# A minibinder against a Prevotellaceae helicase

The target, a Prevotellaceae helicase or one domain of it: MTQADLVRLYFAKGDVYNSWSYCFNEQCPLAQECAHYLSVTYKKPEQTNGYAIYPDAYHDKKCEHFLQLRLIKMAYGFEKILDELKRKDEGSFRVHMTSYFGSNTSYYRYKLGQTGLVPEQQQYILQWCKGRGYTNMRFDRYTEEVNY

The starting binder, 93 residues long: DKELEELLEEIEEEAEKIMDAVAAFLKKNKGKYDGKKAARLFKALRAFVQQPTKDFKDDLKNAPARLRQLILKNFKAMLRSAARNFVKELFAN

Predicted structure:
């Protein structure tokens, strides 16, 4: 998947924050790999002001604003994992993951799939389970999402 | 949301850090630039940073959690570019 494809998906989903910077420097050697440049085609024509990256930002073969997007696999909810745990492990899981997520409230948001788990968080949970003999665990729902 | 509040504080801290870094640069290079020009450019830089600080905090409040670090990353890049331009203008003829 090209950088242009990822930028297209990002703008189509509507997650673009209001202060997104557009770069109009077609002469930049990094332009075809930079999200800020590639996004210009999706700028609304009625938007006549806002944040922009000027050509001077490219300096000494680099740019402070250079940005590439990535597609990542998000997971939502771990109730299916909890259903597979033995009773002795359910309590330990809850205590450990409450600490990992920082609070009881955060634990339940992740458990119920209200907040998505990034790949690093998924791996952390799966490794905890693997260490106790649980393999082939699956989260409740998966989606591919544009990230950086 | 404790994570969001920490990021909002980090936006403020990054704005302060860039202004402190530019001030430290001026102190270290005292005598190598026009003092009146430096004061004017520094005032302009401080004024410039205020609106993006507000705008990026608003962006953090409205963004999905996974994208908050991207917003912070872009804010930092903007600050570094502004500081680099300050130095460039300070020594321009």
């Amino acid at each position: 998947m090209t950088q242009a494809d990822l930028v297209r998906l990002y703008f189509a989903k509507g997650d673009v924050y209001n202060s997104w910077s557009y770069c109009f420097n077609e002469q930049c050697p990094l332009a075809q790999e930079c999200a800020h440049y590639l996004s210009v085609t999706y700028k609304k024509p009625e938007q006549t002001n806002g944040y922009a990256i000027y050509p001077d930002a490219y300096h000494d073969k680099k740019c402070e604003h250079f940005l590439q997007l990535r597609l990542i696999k998000m997971a939502y909810g771990f109730e299916k994992i909890l259903d597979e745990l033995k009773r002795k492990d359910e309590g330990s899981f809850r205590v450990h993951m409450t600490s990992y997520f920082g609070s009881n409230t955060s634990y339940y948001r992740y458990k119920l799939g209200q907040t998505g788990l990034v790949p690093e968080q998924q791996q952390y949970i799966l490794q905890w389970c693997k260490g106790r003999g649980y393999t082939n665990m699956r989260f409740d729902r998966y989606t591919e999402e544009v990230n950086y | 949301d404790k994570e969001l509040e920490e990021l909002l504080e980090e936006i403020e801290e990054e704005a302060e850090k860039i202004m402190d870094a530019v001030a430290a640069f001026l102190k270290k290079n005292k005598g190598k630039y026009d003092g009146k020009k430096a004061a004017r450019l520094f005032k302009a830089l401080r004024a410039f940073v205020q609106q993006p600080t507000k705008d990026f905090k608003d962006d953090l409040k409205n963004a999905p959690a996974r994208l908050r670090q991207l917003i912070l990353k872009n804010f930092k890049a903007m600050l570094r570019s502004a500081a680099r331009n300050f130095v460039k203008e300070l020594f321009a003829n």

The binder's helix 2 lies against target Y17, S19 and Y51. Its helix 3 runs from target D15 and Y148, past Y17, to E64 and H65. All structures and binding changes here come from computation, with nothing measured in the lab. Each variant is compared with the baseline, the best design so far, and every edit is to the binder.

## Around the target's D15–S19 loop

We begin with D59W. This helix 2 aspartate rests against target Y17 and S19, hydrogen bonding to S19 and to the backbone of N18 and S19. The modelled interaction gets far weaker, and the binder can no longer be placed reliably. Tryptophan probably cannot fit here or replace the carboxylate as a hydrogen-bond acceptor.

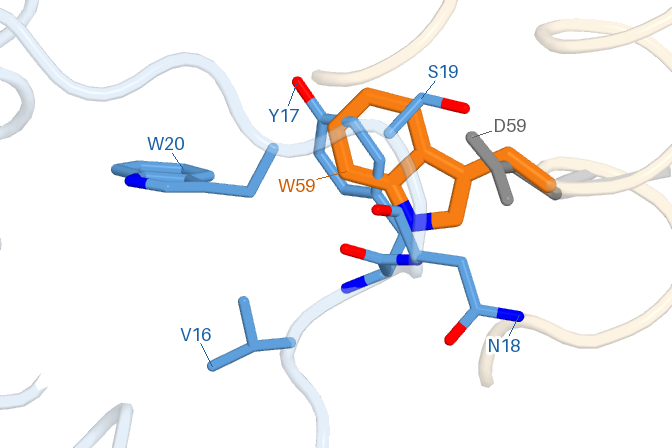
D59W overlaid near target Y17, N18 and S19, with the old side chain gray, the new one orange and target residues blue. These views use one predicted model apiece and draw its polar contacts as dashes; the text goes by what most predictions agree on, which may be fewer bonds.

Next comes L67A+Q69R, in helix 3. Binder L67 touches target D15 and N147, while Q69 lies on target Y148. The pair is expected to enhance affinity and becomes the baseline. A67 still touches target D15, and R69 reaches target V118 and hydrogen bonds to N147 and Y148, despite the like charge of target R70 nearby. Binder E3 and E6 now engage target T115 and R109, while binder R66 loses its salt bridge to target E145. Arginine's reach may contribute, but neither edit is tested alone.

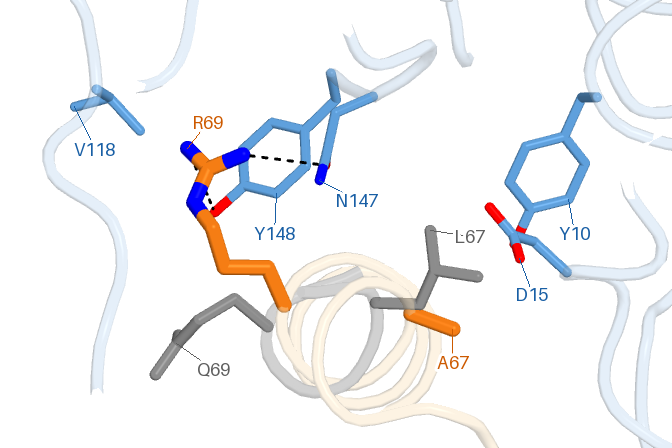
L67A+Q69R overlaid near target D15, V118, N147 and Y148.

A67S+R69A+R84Q revisits both positions and adds binder R84, which touches target H59. This is expected to hurt badly. With no dependable placement to inspect, we can only suspect that losing the arginines' long, polar side chains matters.

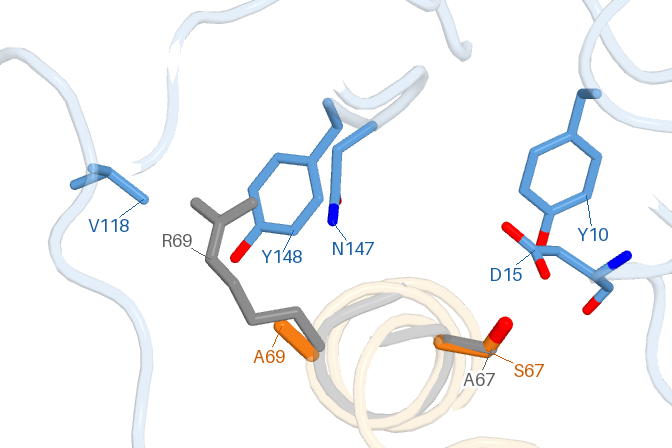
A67S and R69A overlaid near target D15, V118, N147 and Y148.

## From target Y17 to Y51 and E64

N74D changes a helix 3 asparagine that hydrogen bonds to target Y17. The modelled interaction gets stronger, and we carry the edit forward. D74 keeps that bond and adds one to target H36, although the helix 1 links to target T115 and R109 drop out. A carboxylate can accept hydrogen bonds from both tyrosine and histidine, which likely suits this spot.

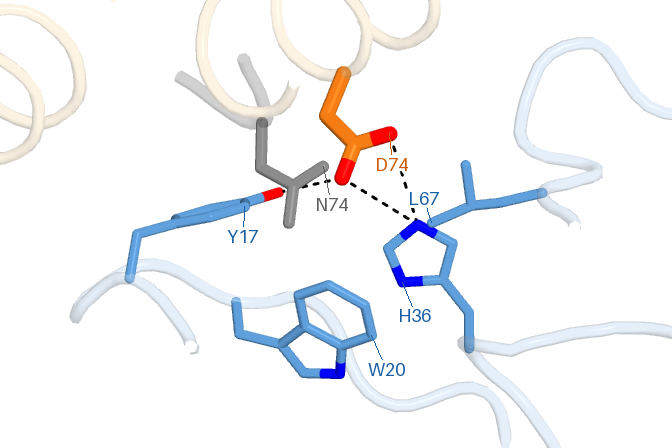
N74D with target Y17, W20, H36 and L67.

In helix 2, P52I replaces a proline lying on target Y51. Predicted affinity is essentially unchanged, so the baseline keeps proline. Isoleucine touches the same ring, suggesting that either nonpolar side chain serves.

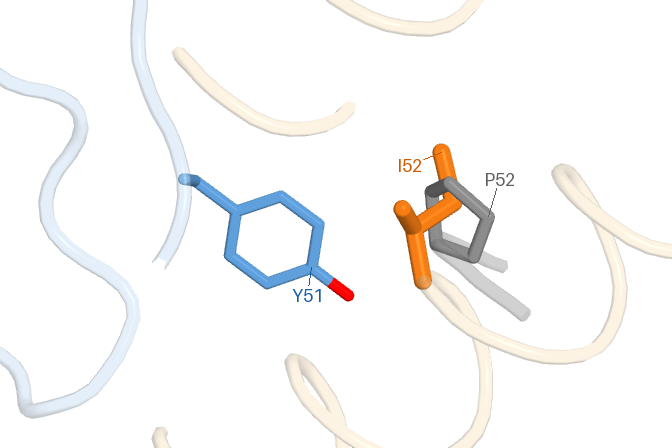
P52I beside target Y51.

Now consider K2G+R40K+R80E. Binder K2 touches target G102, R40 has no lasting target contact, and R80 forms a salt bridge with target E64. Together the edits are expected to help, and all three join the baseline. G2 only grazes target R109, K40 stays out of contact, and E80 sits against target E64 without the salt bridge. Binder R69 and R84 regain contact with target V118 and H59, but S81 loses a hydrogen bond to target H65. These contacts do not readily explain the gain.

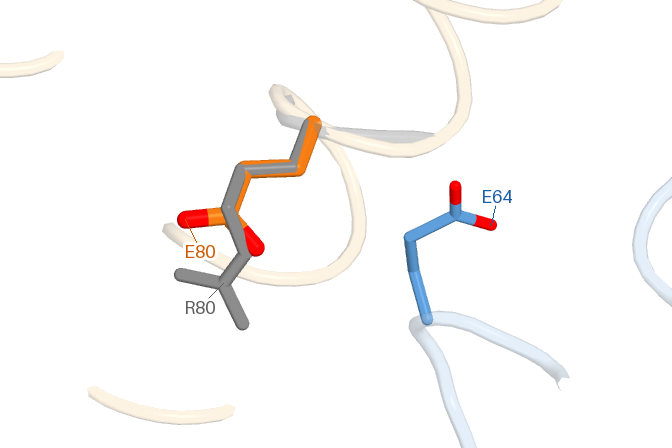
R80E overlaid beside target E64.

P64D+D74M+A77L alters the bridge from binder D74 to target Y17 and H36. It also changes binder P64, which brushes target D15, and A77, which brushes target E64 and H65. A large drop in affinity is expected, and no convincing complex emerges. Methionine cannot reproduce the carboxylate's hydrogen bonds, though the other edits could also be responsible.

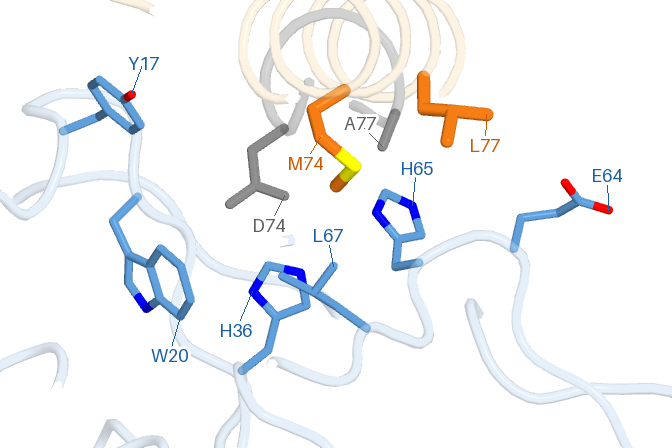
D74M and A77L with target Y17, H36, E64 and H65.

## Helix 1 and the flanks of the site

E3D+P52G+A67E touches all three helices, where the old residues contact target R109, Y51 and D15, respectively. The modelled interaction weakens sharply, leaving the binder's position uncertain. Glutamate beside target D15 could be repelled, and glycine offers the tyrosine no side chain, but this variant cannot separate the effects.

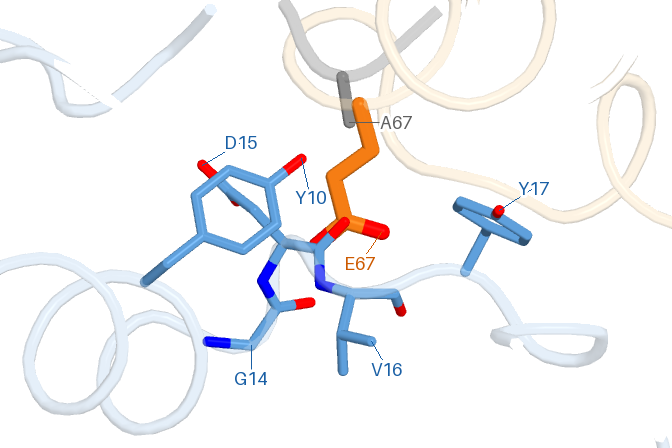
A67E overlaid near target Y10, D15 and Y17.

What about E6D+D55G? In the current baseline, binder E6 hydrogen bonds to target S106 and again forms a salt bridge with R109. Binder D55 lies against target Y51 and hydrogen bonds to it. The pair is expected to hurt greatly, and yields no trustworthy complex. Aspartate may be too short at position 6, while glycine removes the side chain at 55 and can destabilize a helix.

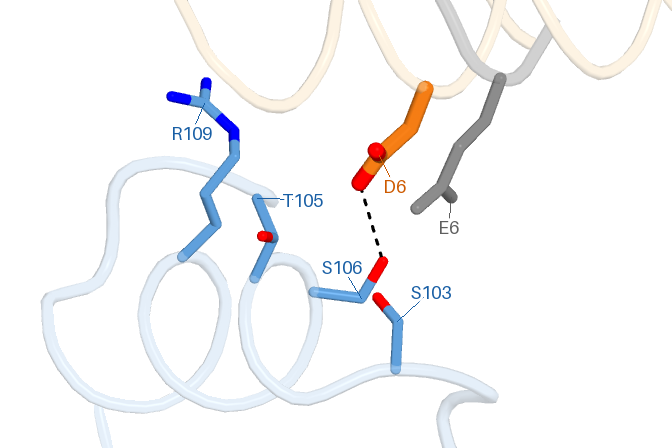
E6D with target S103, T105, S106 and R109.

S81K replaces a serine nestled against target E64 and H65. The edit is expected to reduce affinity severely, and the binder finds no clear placement. Although lysine could in principle pair with the glutamate, it probably needs more room than this spot offers.

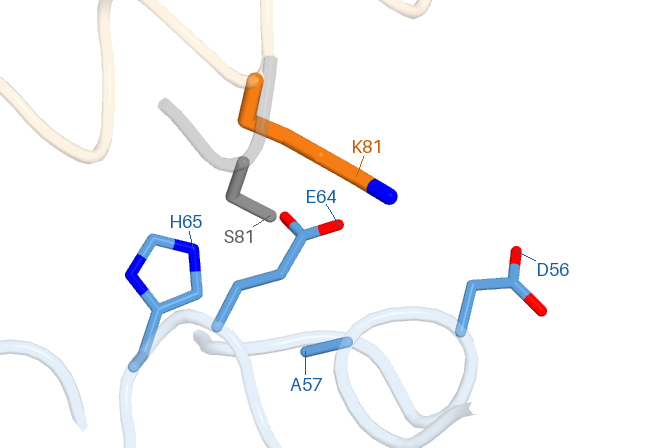
S81K with target D56, A57, E64 and H65.

## Along helix 3 and back to the loop

A67E now appears alone, replacing the alanine against target D15. The modelled interaction is much weaker, again without a reliable complex. Both leucine and alanine have been accommodated here, so repulsion between carboxylates is a likelier cause than size. This edit could by itself account for the outcome of E3D+P52G+A67E.

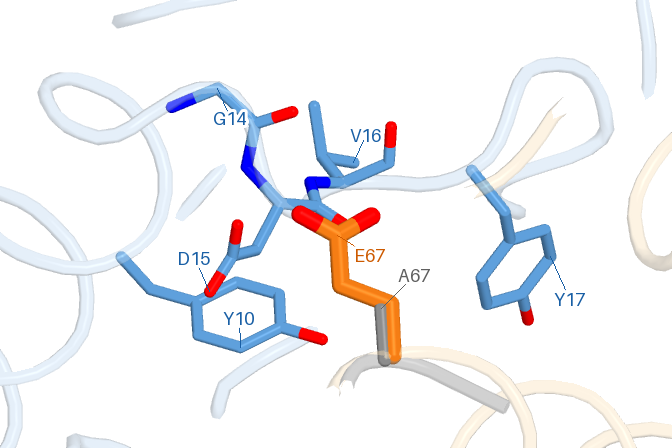
A67E overlaid near target G14, D15, V16 and Y17.

In E3H+L70Y, the glutamate touches target R109, and the leucine sits among target Y10, W20, L67 and Y148. Affinity is expected to fall steeply. The binder shifts, and H3 makes no lasting contact. Y70 leaves target Y10 and W20 for Y17 and a hydrogen bond to H36, while binder R66 loses its salt bridge with target D15. Tyrosine may be too bulky for the leucine's hydrophobic pocket, though E3H could share the blame.

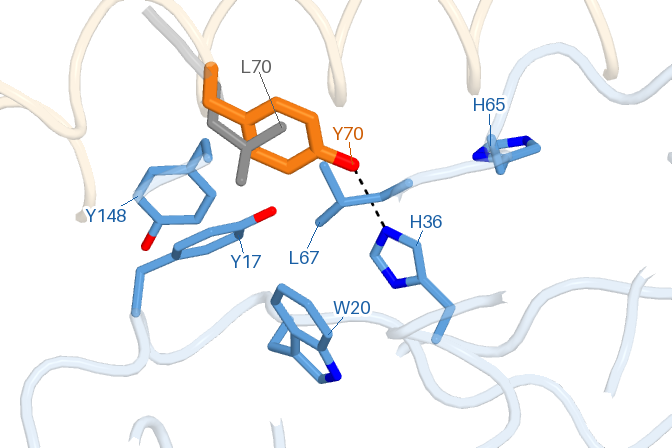
L70Y overlaid near target Y17, W20, H36, L67 and Y148.

D55Y+D59N+R69Y changes the residues that hydrogen bond to target Y51 and S19, along with the arginine lying across target V118 and Y148. The combination is expected to hurt considerably, and its placement is unresolved. Each edit removes a charge and two add bulky rings, so several causes are plausible.

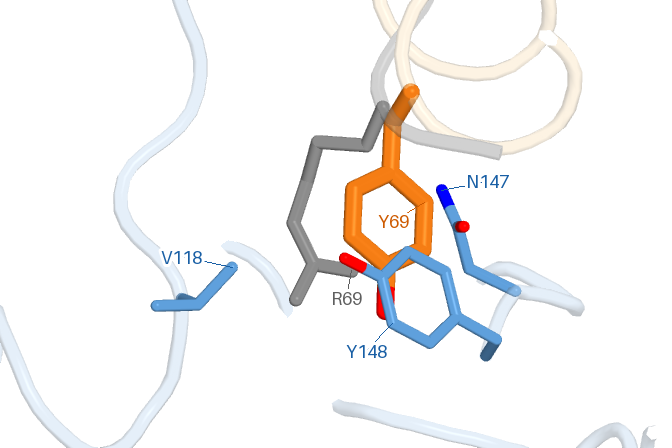
R69Y overlaid near target V118, N147 and Y148.

We turn to E3D+K73M+R84K. Binder E3 touches target R109, and K73 lies on target L67 and Y148. Binder R84 hydrogen bonds to target H59 and the D56 backbone, and forms a salt bridge with E64. The modelled interaction becomes far weaker. D3 still touches target R109, but M73 retains only target Y148. K84 keeps the salt bridge, loses the hydrogen bonds and sits near the like charge of target K62. Arginine's branched tip may matter beyond its charge, though that edit is not isolated.

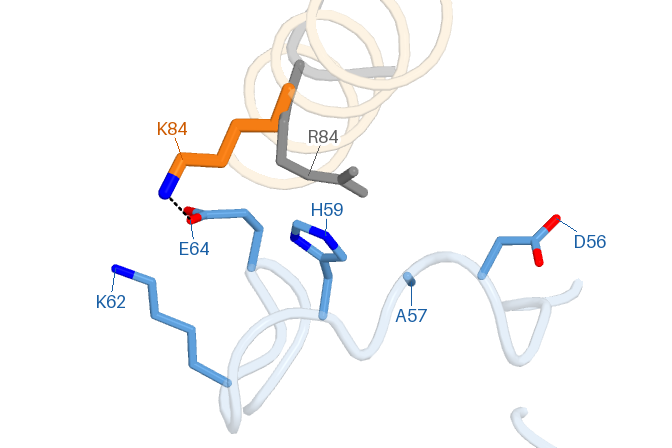
R84K with target D56, H59, K62 and E64.

D59E lengthens the aspartate that touches target Y17 and hydrogen bonds to the side chain and backbone of S19. This is expected to reduce affinity drastically, and no credible complex forms. Since the charge is preserved, the loop probably requires aspartate's precise reach, which also fits the tryptophan result.

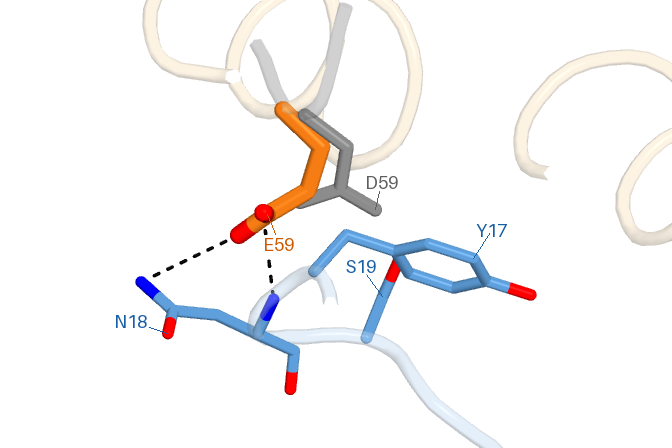
D59E with target Y17, N18 and S19.

D59A+R66Y removes that same carboxylate and changes binder R66, which forms a salt bridge with target D15, lies against K13 and makes a backbone hydrogen bond with N147. The pair is expected to hurt heavily. The binder has no well-defined position, plausibly because both charged anchors are gone.

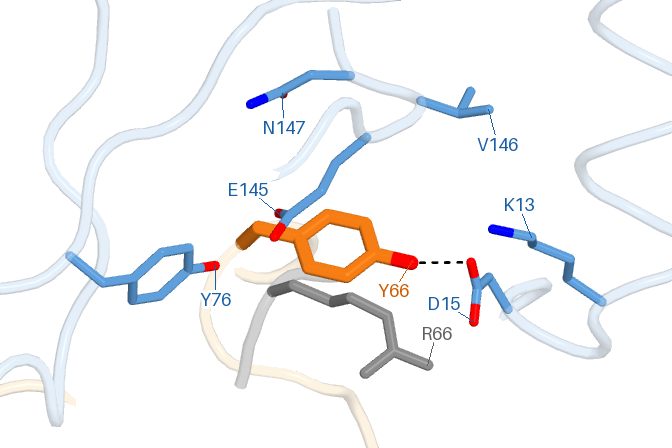
R66Y with target K13, D15, E145 and N147.

## The whole interface

The best design carries K2G+R40K+L67A+Q69R+N74D+R80E. Its modelled interaction is far stronger than the starting binder's, and its interface is predicted with confidence.

Its sequence: DGELEELLEEIEEEAEKIMDAVAAFLKKNKGKYDGKKAAKLFKALRAFVQQPTKDFKDDLKNAPARARRLILKDFKAMLESAARNFVKELFAN

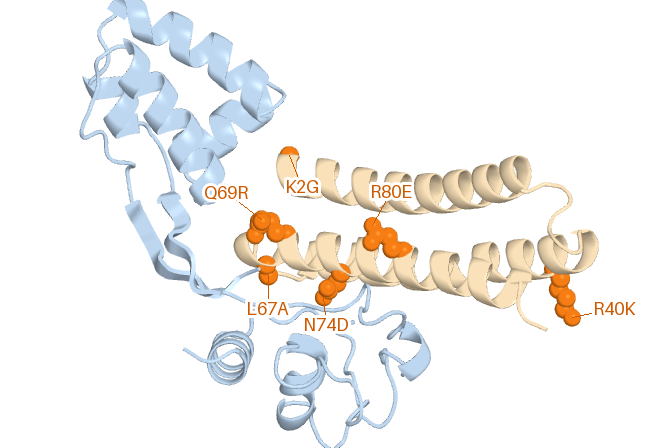
The final complex, with the target pale blue, the binder pale orange and side chains that differ from the start as orange spheres.

So what does this target want? The predictions favor aspartates on the binder around target Y17: D59 bonding to target S19, and D74 bridging target Y17 and H36. They also favor a small residue at binder 81 and an uncharged one, such as alanine, at 67. Binder 52 accepts proline or isoleucine, and binder F56 and I71, never varied, supply nonpolar contact with target Y17.

Evidence from combined edits is less certain. It favors leucine at binder 70 in the hydrophobic pocket, and arginines at 66, 69 and 84, facing target D15, Y148 and the D56/H59/E64 patch, respectively. It also supports keeping binder D55 against target Y51 and binder E6 against target R109.

The clearest things to avoid in the binder are a longer or bulkier residue at 59, glutamate at 67 and lysine at 81. In these models, having the right charge is not enough unless the side chain also fits.